User: The target is a DUF465 domain-containing protein from an unclassified Methylobacterium: MTPAGGDGDADFLALHERREDLERDLAFAQQRRQFGTDPGEVEKAGQDERALLAELDAVMTLIRGAEYQRMPGARRW

The starting antibody Fv is: VH: EVQLVESGGGLVQPGGSLRLSCAASGFFFIVSSIHWVRQAPGKGLEWVAGINPLVGNTYYADSVKGRFTISADTSKNTAYLQMNSLRAEDTAVYYCARMQFPRQGADDYWGQGTLVTVSS VL: DIQMTQSPSSLSASVGDRVTITCRASQFSSFMQVAWYQQKPGKAPKLLIYGVSNLQSGVPSRFSGSGSGTDFTLTISSLQPEDFATYYCQQYYSYPWTFGQGTKVEIK

Predicted structure:
């Protein structure tokens, strides 16, 4: 579903900013999982990793949809 | 201009229910992290709940888990806090906030708060 | 869950003083994420520091954050009249997020 109610270029920028934030958070969760010293901490990092991957997939779906809408003549094939 | 406007506070009896609203504008709501933070009169801050509206993931403080539900309606740019089984210790000003710490230079944004009083 | 304990609960200081507020996490992590907030009466909190040591945009450089593991510090290098407020630390490393109990900074 494409975002509604915003400036298209500003919303597209916000999507990419969110993607970058999620990628950074994901790398951090992966480090916590790999190098954490407490089993509870490691398990929580794994939960965080799974949640971040799910959100990143959803953001990428929105980005791909927005890219398609912005390509000249690519719509409606 | 970024705005977060809380509403729905008021006086309620113990055991009662109340729904708070947080109307957002001036930022891309669906990819934001929205949180409720409360402050009892004369006391410190307590994080209550958070939501990522795009995927619907929710998180709660232990003190409210099972009684409060955070939700979001992305078509209205609005987050909600449904508060059930209210207790006197839930009396507080409830702030809605956008908290996006990993992003360098991004501002956090807070509403002005709405007062919830739980009293017989 | 991670508890955050601030010290001191309150302090009195003069304009120009160096002020140090500490925050201790109940669990060690080399990956701890800490924010610091300023709150004035009747107002919402304002973010000062995030990620332990990163200064938020628009916040004066006299504010700084440091620490690791369990011990974290907010420092105001030369206290100004507008800095008299209550300060909170917060961990956002793991849910549930938790705040410290606050430190009130008063005029001596």
């Amino acid at each position: 579903m494409t975002p509604a109610g915003g400036d298209g270029d500003a919303d597209f920028l916000a999507l990419h900013e969110r993607r970058e934030d999620l990628e950074r958070d994901l790398a951090f969760a992966q480090q916590r999982r790999q190098f954490g010293t407490d089993p509870g901490e490691v398990e929580k990092a794994g939960q965080d990793e799974r949640a971040l991957l799910a959100e990143l997939d959803a953001v990428m779906t929105l980005i791909r949809g927005a890219e398609y809408q912005r390509m000249p003549g690519a719509r409606r094939w | 201009e970024v705005q977060l406007v809380e509403s729905g506070g008021g006086l309620v009896q113990p055991g009662g229910s109340l729904r708070l609203s947080c109307a957002a504008s001036g930022f891309f709501f669906i990819v934001s992290s929205i949180h409720w933070v409360r402050q009892a009169p004369g006391k410190g801050l307590e994080w209550v709940a958070g939501i990522n509206p795009l995927v619907g993931n929710t998180y709660y403080a232990d003190s409210v888990k099972g009684r409060f539900t955070i939700s979001a309606d992305t078509s209205k740019n609005t987050a909600y806090l449904q508060m059930n089984s209210l207790r006197a210790e839930d009396t507080a000003v409830y702030y809605c906030a956008r908290m996006q710490f990993p992003r360098q230079g991004a501002d956090d944004y807070w509403g002005q708060g709405t007062l919830v009083t739980v009293s017989s | 869950d991670i508890q955050m304990t601030q010290s001191p609960s309150s302090l009195s200081a003069s304009v120009g003083d160096r002020v140090t507020i500490t925050c201790r996490a109940s669990q060690f992590s080399s990956f701890m994420q800490v924010a610091w907030y300023q709150q004035k009466p009747g107002k919402a909190p304002k973010l000062l520091i995030y990620g332990v040591s990163n200064l938020q945009s628009g916040v004066p450089s006299r504010f700084s954050g440091s620490g690791s593991g369990t011990d974290f510090t907010l420092t105001i290098s030369s206290l100004q009249p507008e800095d008299f407020a209550t300060y909170y630390c917060q961990q956002y490393y793991s849910y549930p997020w938790t705040f410290g109990q606050g430190t009130k900074v008063e005029i001596k």

Where is the site?

Reply: It lies on the target's helices, spanning D11 to L62, and mixes charged residues with nonpolar ones such as L15, F28 and A58. Numbering is sequential along each chain, and binder residues carry VH or VL. All structures and outcomes here are computed predictions, with no experiment to confirm them.

User: With the start as the reference, what do VH N57L and VL Q33I do?

Reply: The candidate ranks about level, so the reference stays. VH 57 only grazes target A51 either way. VL Q33 rests on target F28 and the isoleucine has no steady contact, suggesting that this contact is dispensable.

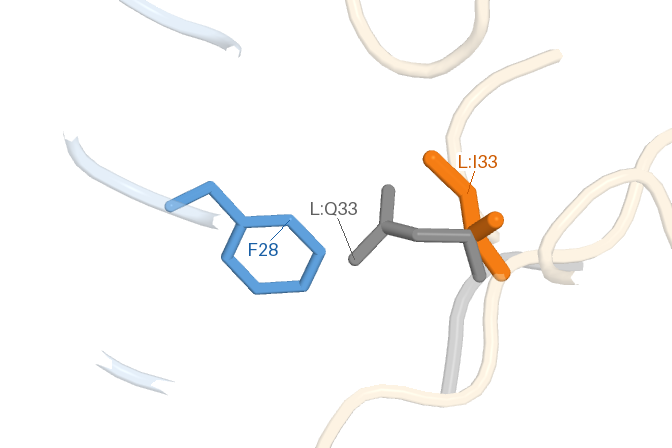
VL Q33I beside target F28, with the old side chain gray, the new one orange and target residues blue. The close-ups each come from a single predicted structure, whose polar contacts are dashed; the text counts only contacts that most of the models share.

User: What about VH V55I with VL S29K and F31L?

Reply: Predicted affinity falls. In the reference, VH V55 meets target E55, VL S29 hydrogen-bonds to target E41, and VL F31 lies against target F28, Q31 and R32. The candidate cannot be placed reliably, so the cause is unclear.

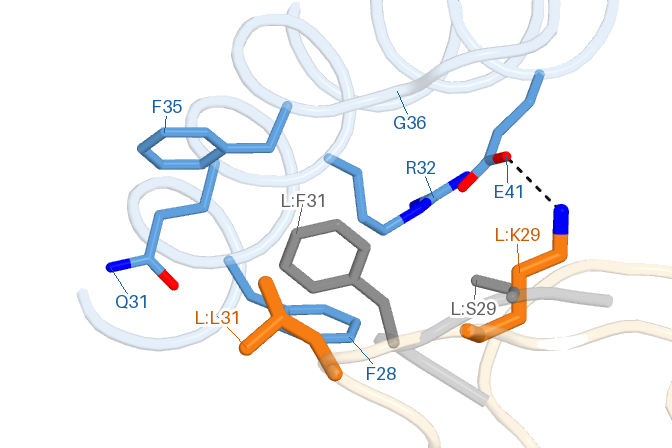
VL F31L and S29K with target F28, Q31, R32 and E41.

User: And VH F28Q with VL S29G and S94L?

Reply: It ranks far lower. VH F28, in CDR-H1, covers target D11, A14 and L15, a partly nonpolar patch that may suit glutamine poorly. Glycine also removes the hydroxyl near target E41, and leucine replaces the serine against target K44. The new contacts are uncertain.

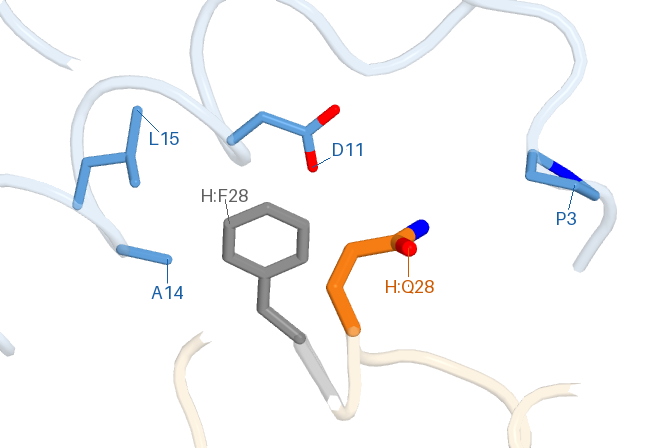
VH F28Q with target D11, A14 and L15.

User: How does VH L54Y fare with VL F31Y and S94I?

Reply: By the model, it is much less likely to bind, and no dependable pose emerges. VH L54, in CDR-H2, sits on nonpolar target A58, V59 and L62, where tyrosine may be too bulky. Either VL mutation could also contribute.

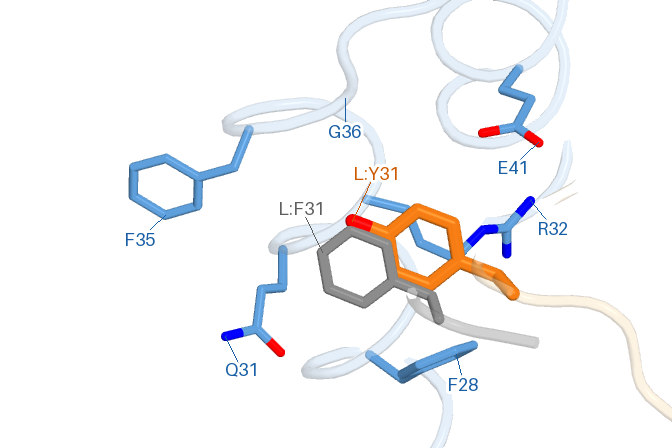
VL F31Y with target F28, Q31, R32 and E41.

User: What happens with VH R103N and Q104H?

Reply: This candidate ranks higher and becomes the reference. In CDR-H3, VH R103 lies against target D21, whereas asparagine hydrogen-bonds to target R24, as does the VH F101 backbone now. VH 104 goes from no steady contact to brushing target E17 and D21. A neutral side chain may let the loop approach the positive R24 more easily.

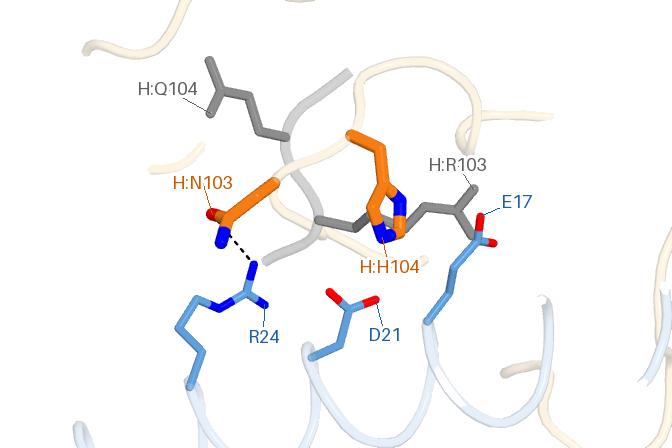
VH R103N and Q104H with target E17, D21 and R24.

User: What of VH F28D and P102L?

Reply: They are expected to hurt badly. Aspartate would put negative charge near target D11 and give up nonpolar cover of A14 and L15. VH P102 only skims target D21 and R24, but could shape the loop. Without a trustworthy pose, both explanations are tentative.

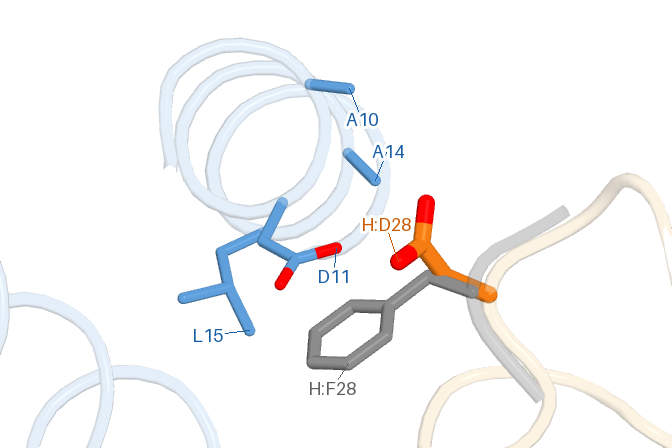
VH F28D with target D11, A14 and L15.

User: And VH L54R with P102M?

Reply: Predicted affinity drops sharply, and the binder's placement is uncertain. A long, charged arginine plausibly fits poorly on target A58, V59 and L62, though replacing the proline may matter too.

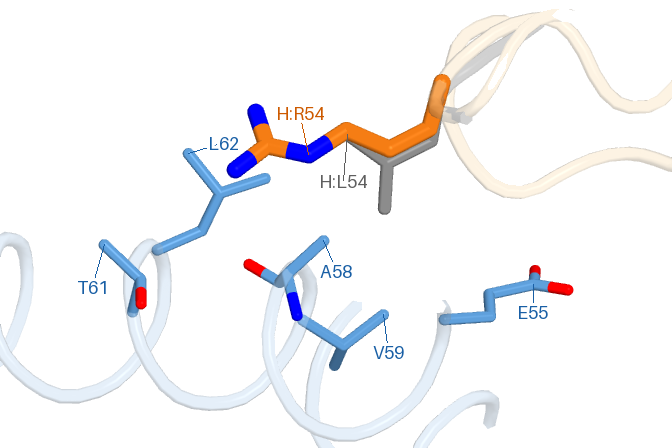
VH L54R laid onto the reference pose, with target E55, A58, V59 and L62.

User: How about VH F27L with L54F?

Reply: The pair ranks far lower, again without a reliable pose. VH F27 has no steady target contact, so suspicion falls on the ring replacing leucine against target A58, V59 and L62. An effect on CDR-H1 shape remains possible.

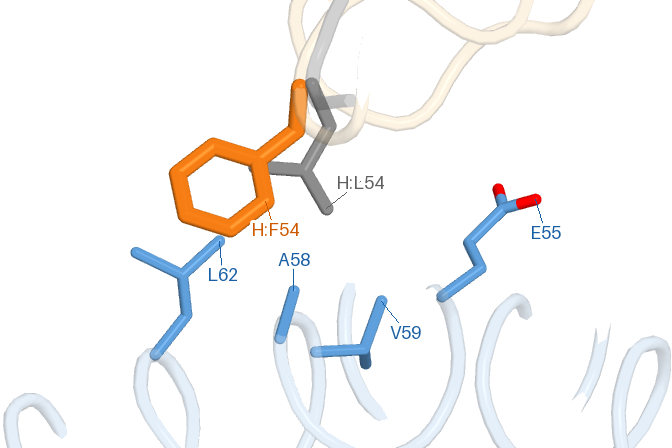
VH L54F with target E55, A58, V59 and L62.

User: What do VH F28L and V31I do with VL S94D?

Reply: Predicted affinity rises, and all three carry into the new reference. VH L28 keeps the contacts with target D11, A14 and L15, while VH I31 reaches A14 and L15 as well as the R18 that valine touches. VL 94 goes from grazing target K44 to forming a salt bridge with it. Fuller nonpolar contact and charge pairing may outweigh the loss of the VH F101 backbone bond to target R24.

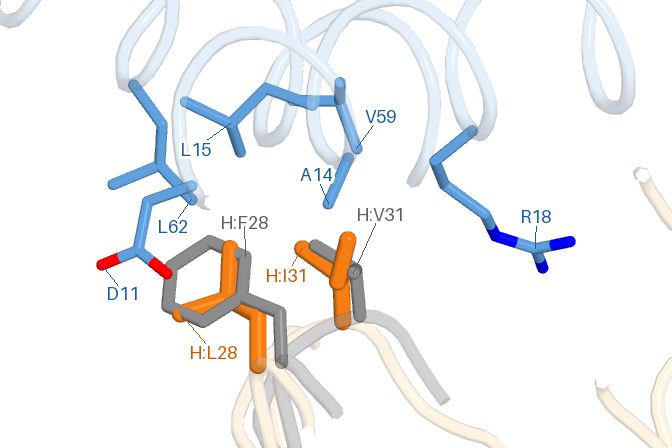
VH V31I and F28L with target D11, A14, L15 and R18.

User: And VH I31A and P102R with VL S29R?

Reply: The model makes this candidate far less likely to bind. Alanine keeps target R18 but loses A14 and L15. VH R102 reaches target E17 and D21, and VL R29 turns a hydrogen bond with target E41 into a salt bridge. However, the pose shifts, with VL Y93 leaving target K44 and VL F31 leaving E41, which may cost more than the new contacts add.

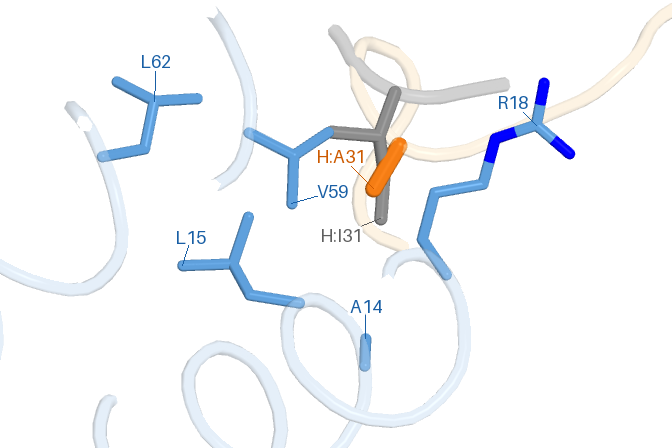
VH I31A with target A14, L15 and R18.

User: What about VH L28H, N103K and H104N?

Reply: Together they are expected to hurt. VH H28 hydrogen-bonds to target D11 but loses L15. VH 103 moves from skimming target D21 to touching target F28, with a backbone bond to D25. VH 104 trades its hydrogen bond to target D21 for contact with R24. The new polar bonds apparently fail to repay the losses.

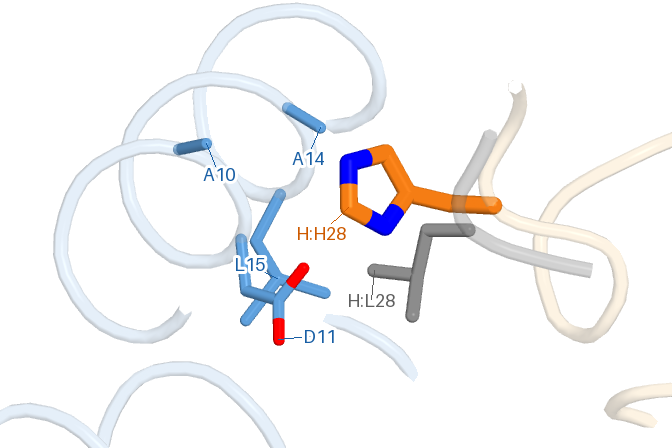
VH L28H with target D11, A14 and L15.

User: How do VH I30F and VL Y93H fare?

Reply: They rank much lower. VL Y93, in CDR-L3, lies against target R32 and K44, hydrogen-bonding to E41 and, through its backbone, to K44. The shorter histidine makes neither bond, a plausible cause. VH F30 presses on target L62 more than isoleucine does, but VH L54 loses that contact and VH I31 loses target A14.

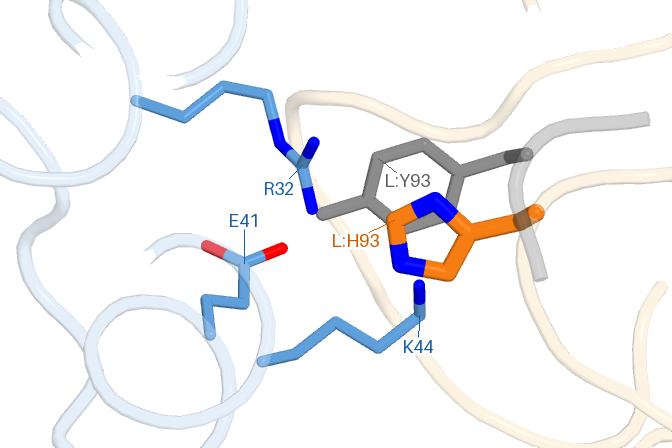
VL Y93H with target R32, E41 and K44.

User: And VH N52L, L54V and P102S?

Reply: This candidate is more likely to bind, by the model, and takes over as the reference. VH 52 exchanges a hydrogen bond to target E55 for nonpolar contact with it. VH V54 meets target E55 and A58, giving up V59 and L62, while VH I30 settles onto L62. VH S102 sits against target D21, which proline only grazes. Smaller side chains may allow a closer fit, though no mutation is isolated.

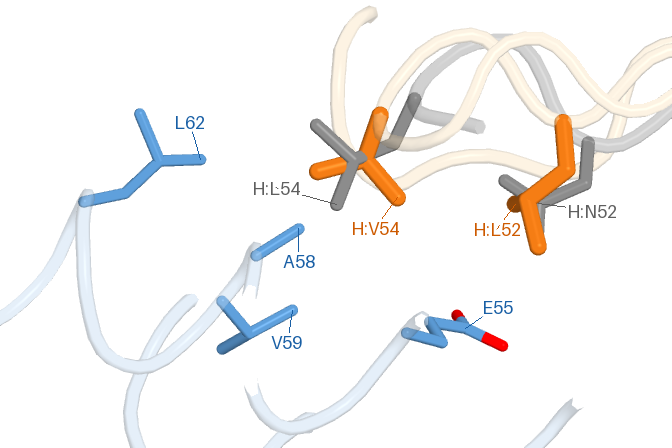
VH L54V and N52L with target E55, A58, V59 and L62.

User: What about VH V54Y and S102T with VL F31L?

Reply: Predicted affinity falls steeply. VH Y54 keeps target A58 and swaps E55 for L62, and VH T102 stays on target D21. VL L31 retains target F28 but loses R32 and E41. Both added bulk at VH 54 and the missing ring at VL 31 could be responsible.

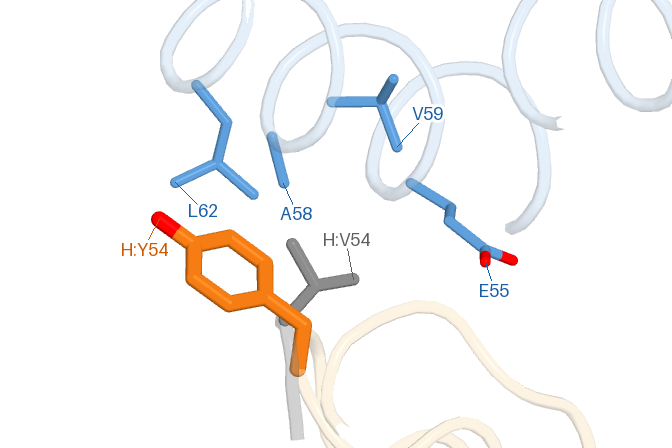
VH V54Y with target E55, A58, V59 and L62.

User: And VH I31V with VL S29A?

Reply: The ranking is essentially unchanged, and the reference stands. Valine keeps target R18 but loses A14 and L15, and VL 29 only grazes target E41 either way. VL F31 leaves E41, but VL S30 gains a hydrogen bond to it, and VH N103 and H104 reach target F28 and D21 respectively, perhaps compensating.

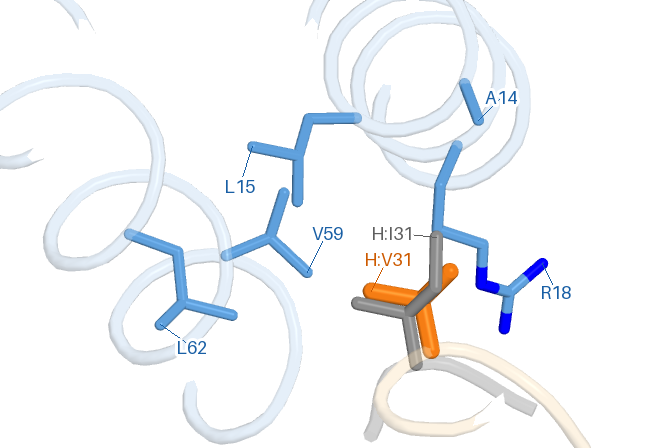
VH I31V with target A14, L15 and R18.

User: Which design is best overall?

Reply: The current reference ranks far above the start, with a confidently predicted interface. It carries VH F28L, V31I, N52L, L54V, P102S, R103N and Q104H, plus VL S94D: VH: EVQLVESGGGLVQPGGSLRLSCAASGFLFIISSIHWVRQAPGKGLEWVAGILPVVGNTYYADSVKGRFTISADTSKNTAYLQMNSLRAEDTAVYYCARMQFSNHGADDYWGQGTLVTVSS VL: DIQMTQSPSSLSASVGDRVTITCRASQFSSFMQVAWYQQKPGKAPKLLIYGVSNLQSGVPSRFSGSGSGTDFTLTISSLQPEDFATYYCQQYYDYPWTFGQGTKVEIK

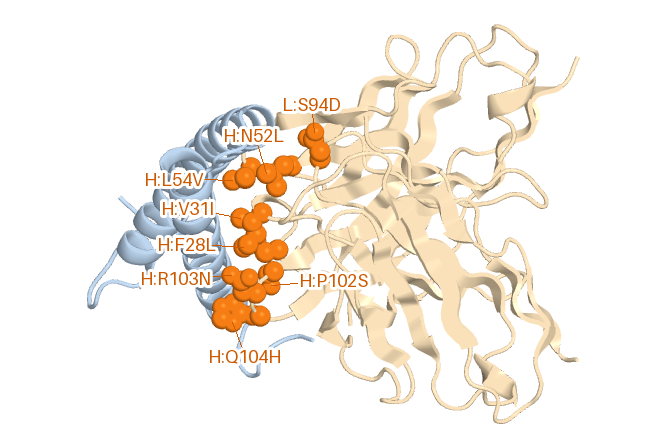
The final complex, with the target pale blue, the binder pale orange and side chains that differ from the start as orange spheres.

User: What does this target want from a binder?

Reply: The predictions favor aliphatic side chains at VH 28 and 31 over target A14, L15 and R18, with valine tolerated at VH 31, and at VH 30, 52, 54 and 55 along target E55, A58 and L62. Serine, asparagine and histidine at VH 102 to 104 suit target D21 and R24. Aromatic VL F31 and Y93 cover the region around target F28, R32 and E41, and acidic VL D94 pairs with target K44.

They disfavor polar residues at VH 28, rings or arginine at VH 54, long side chains at VH 102, and replacing VL F31 or Y93. Because the mutations come in groups, each preference is an inference.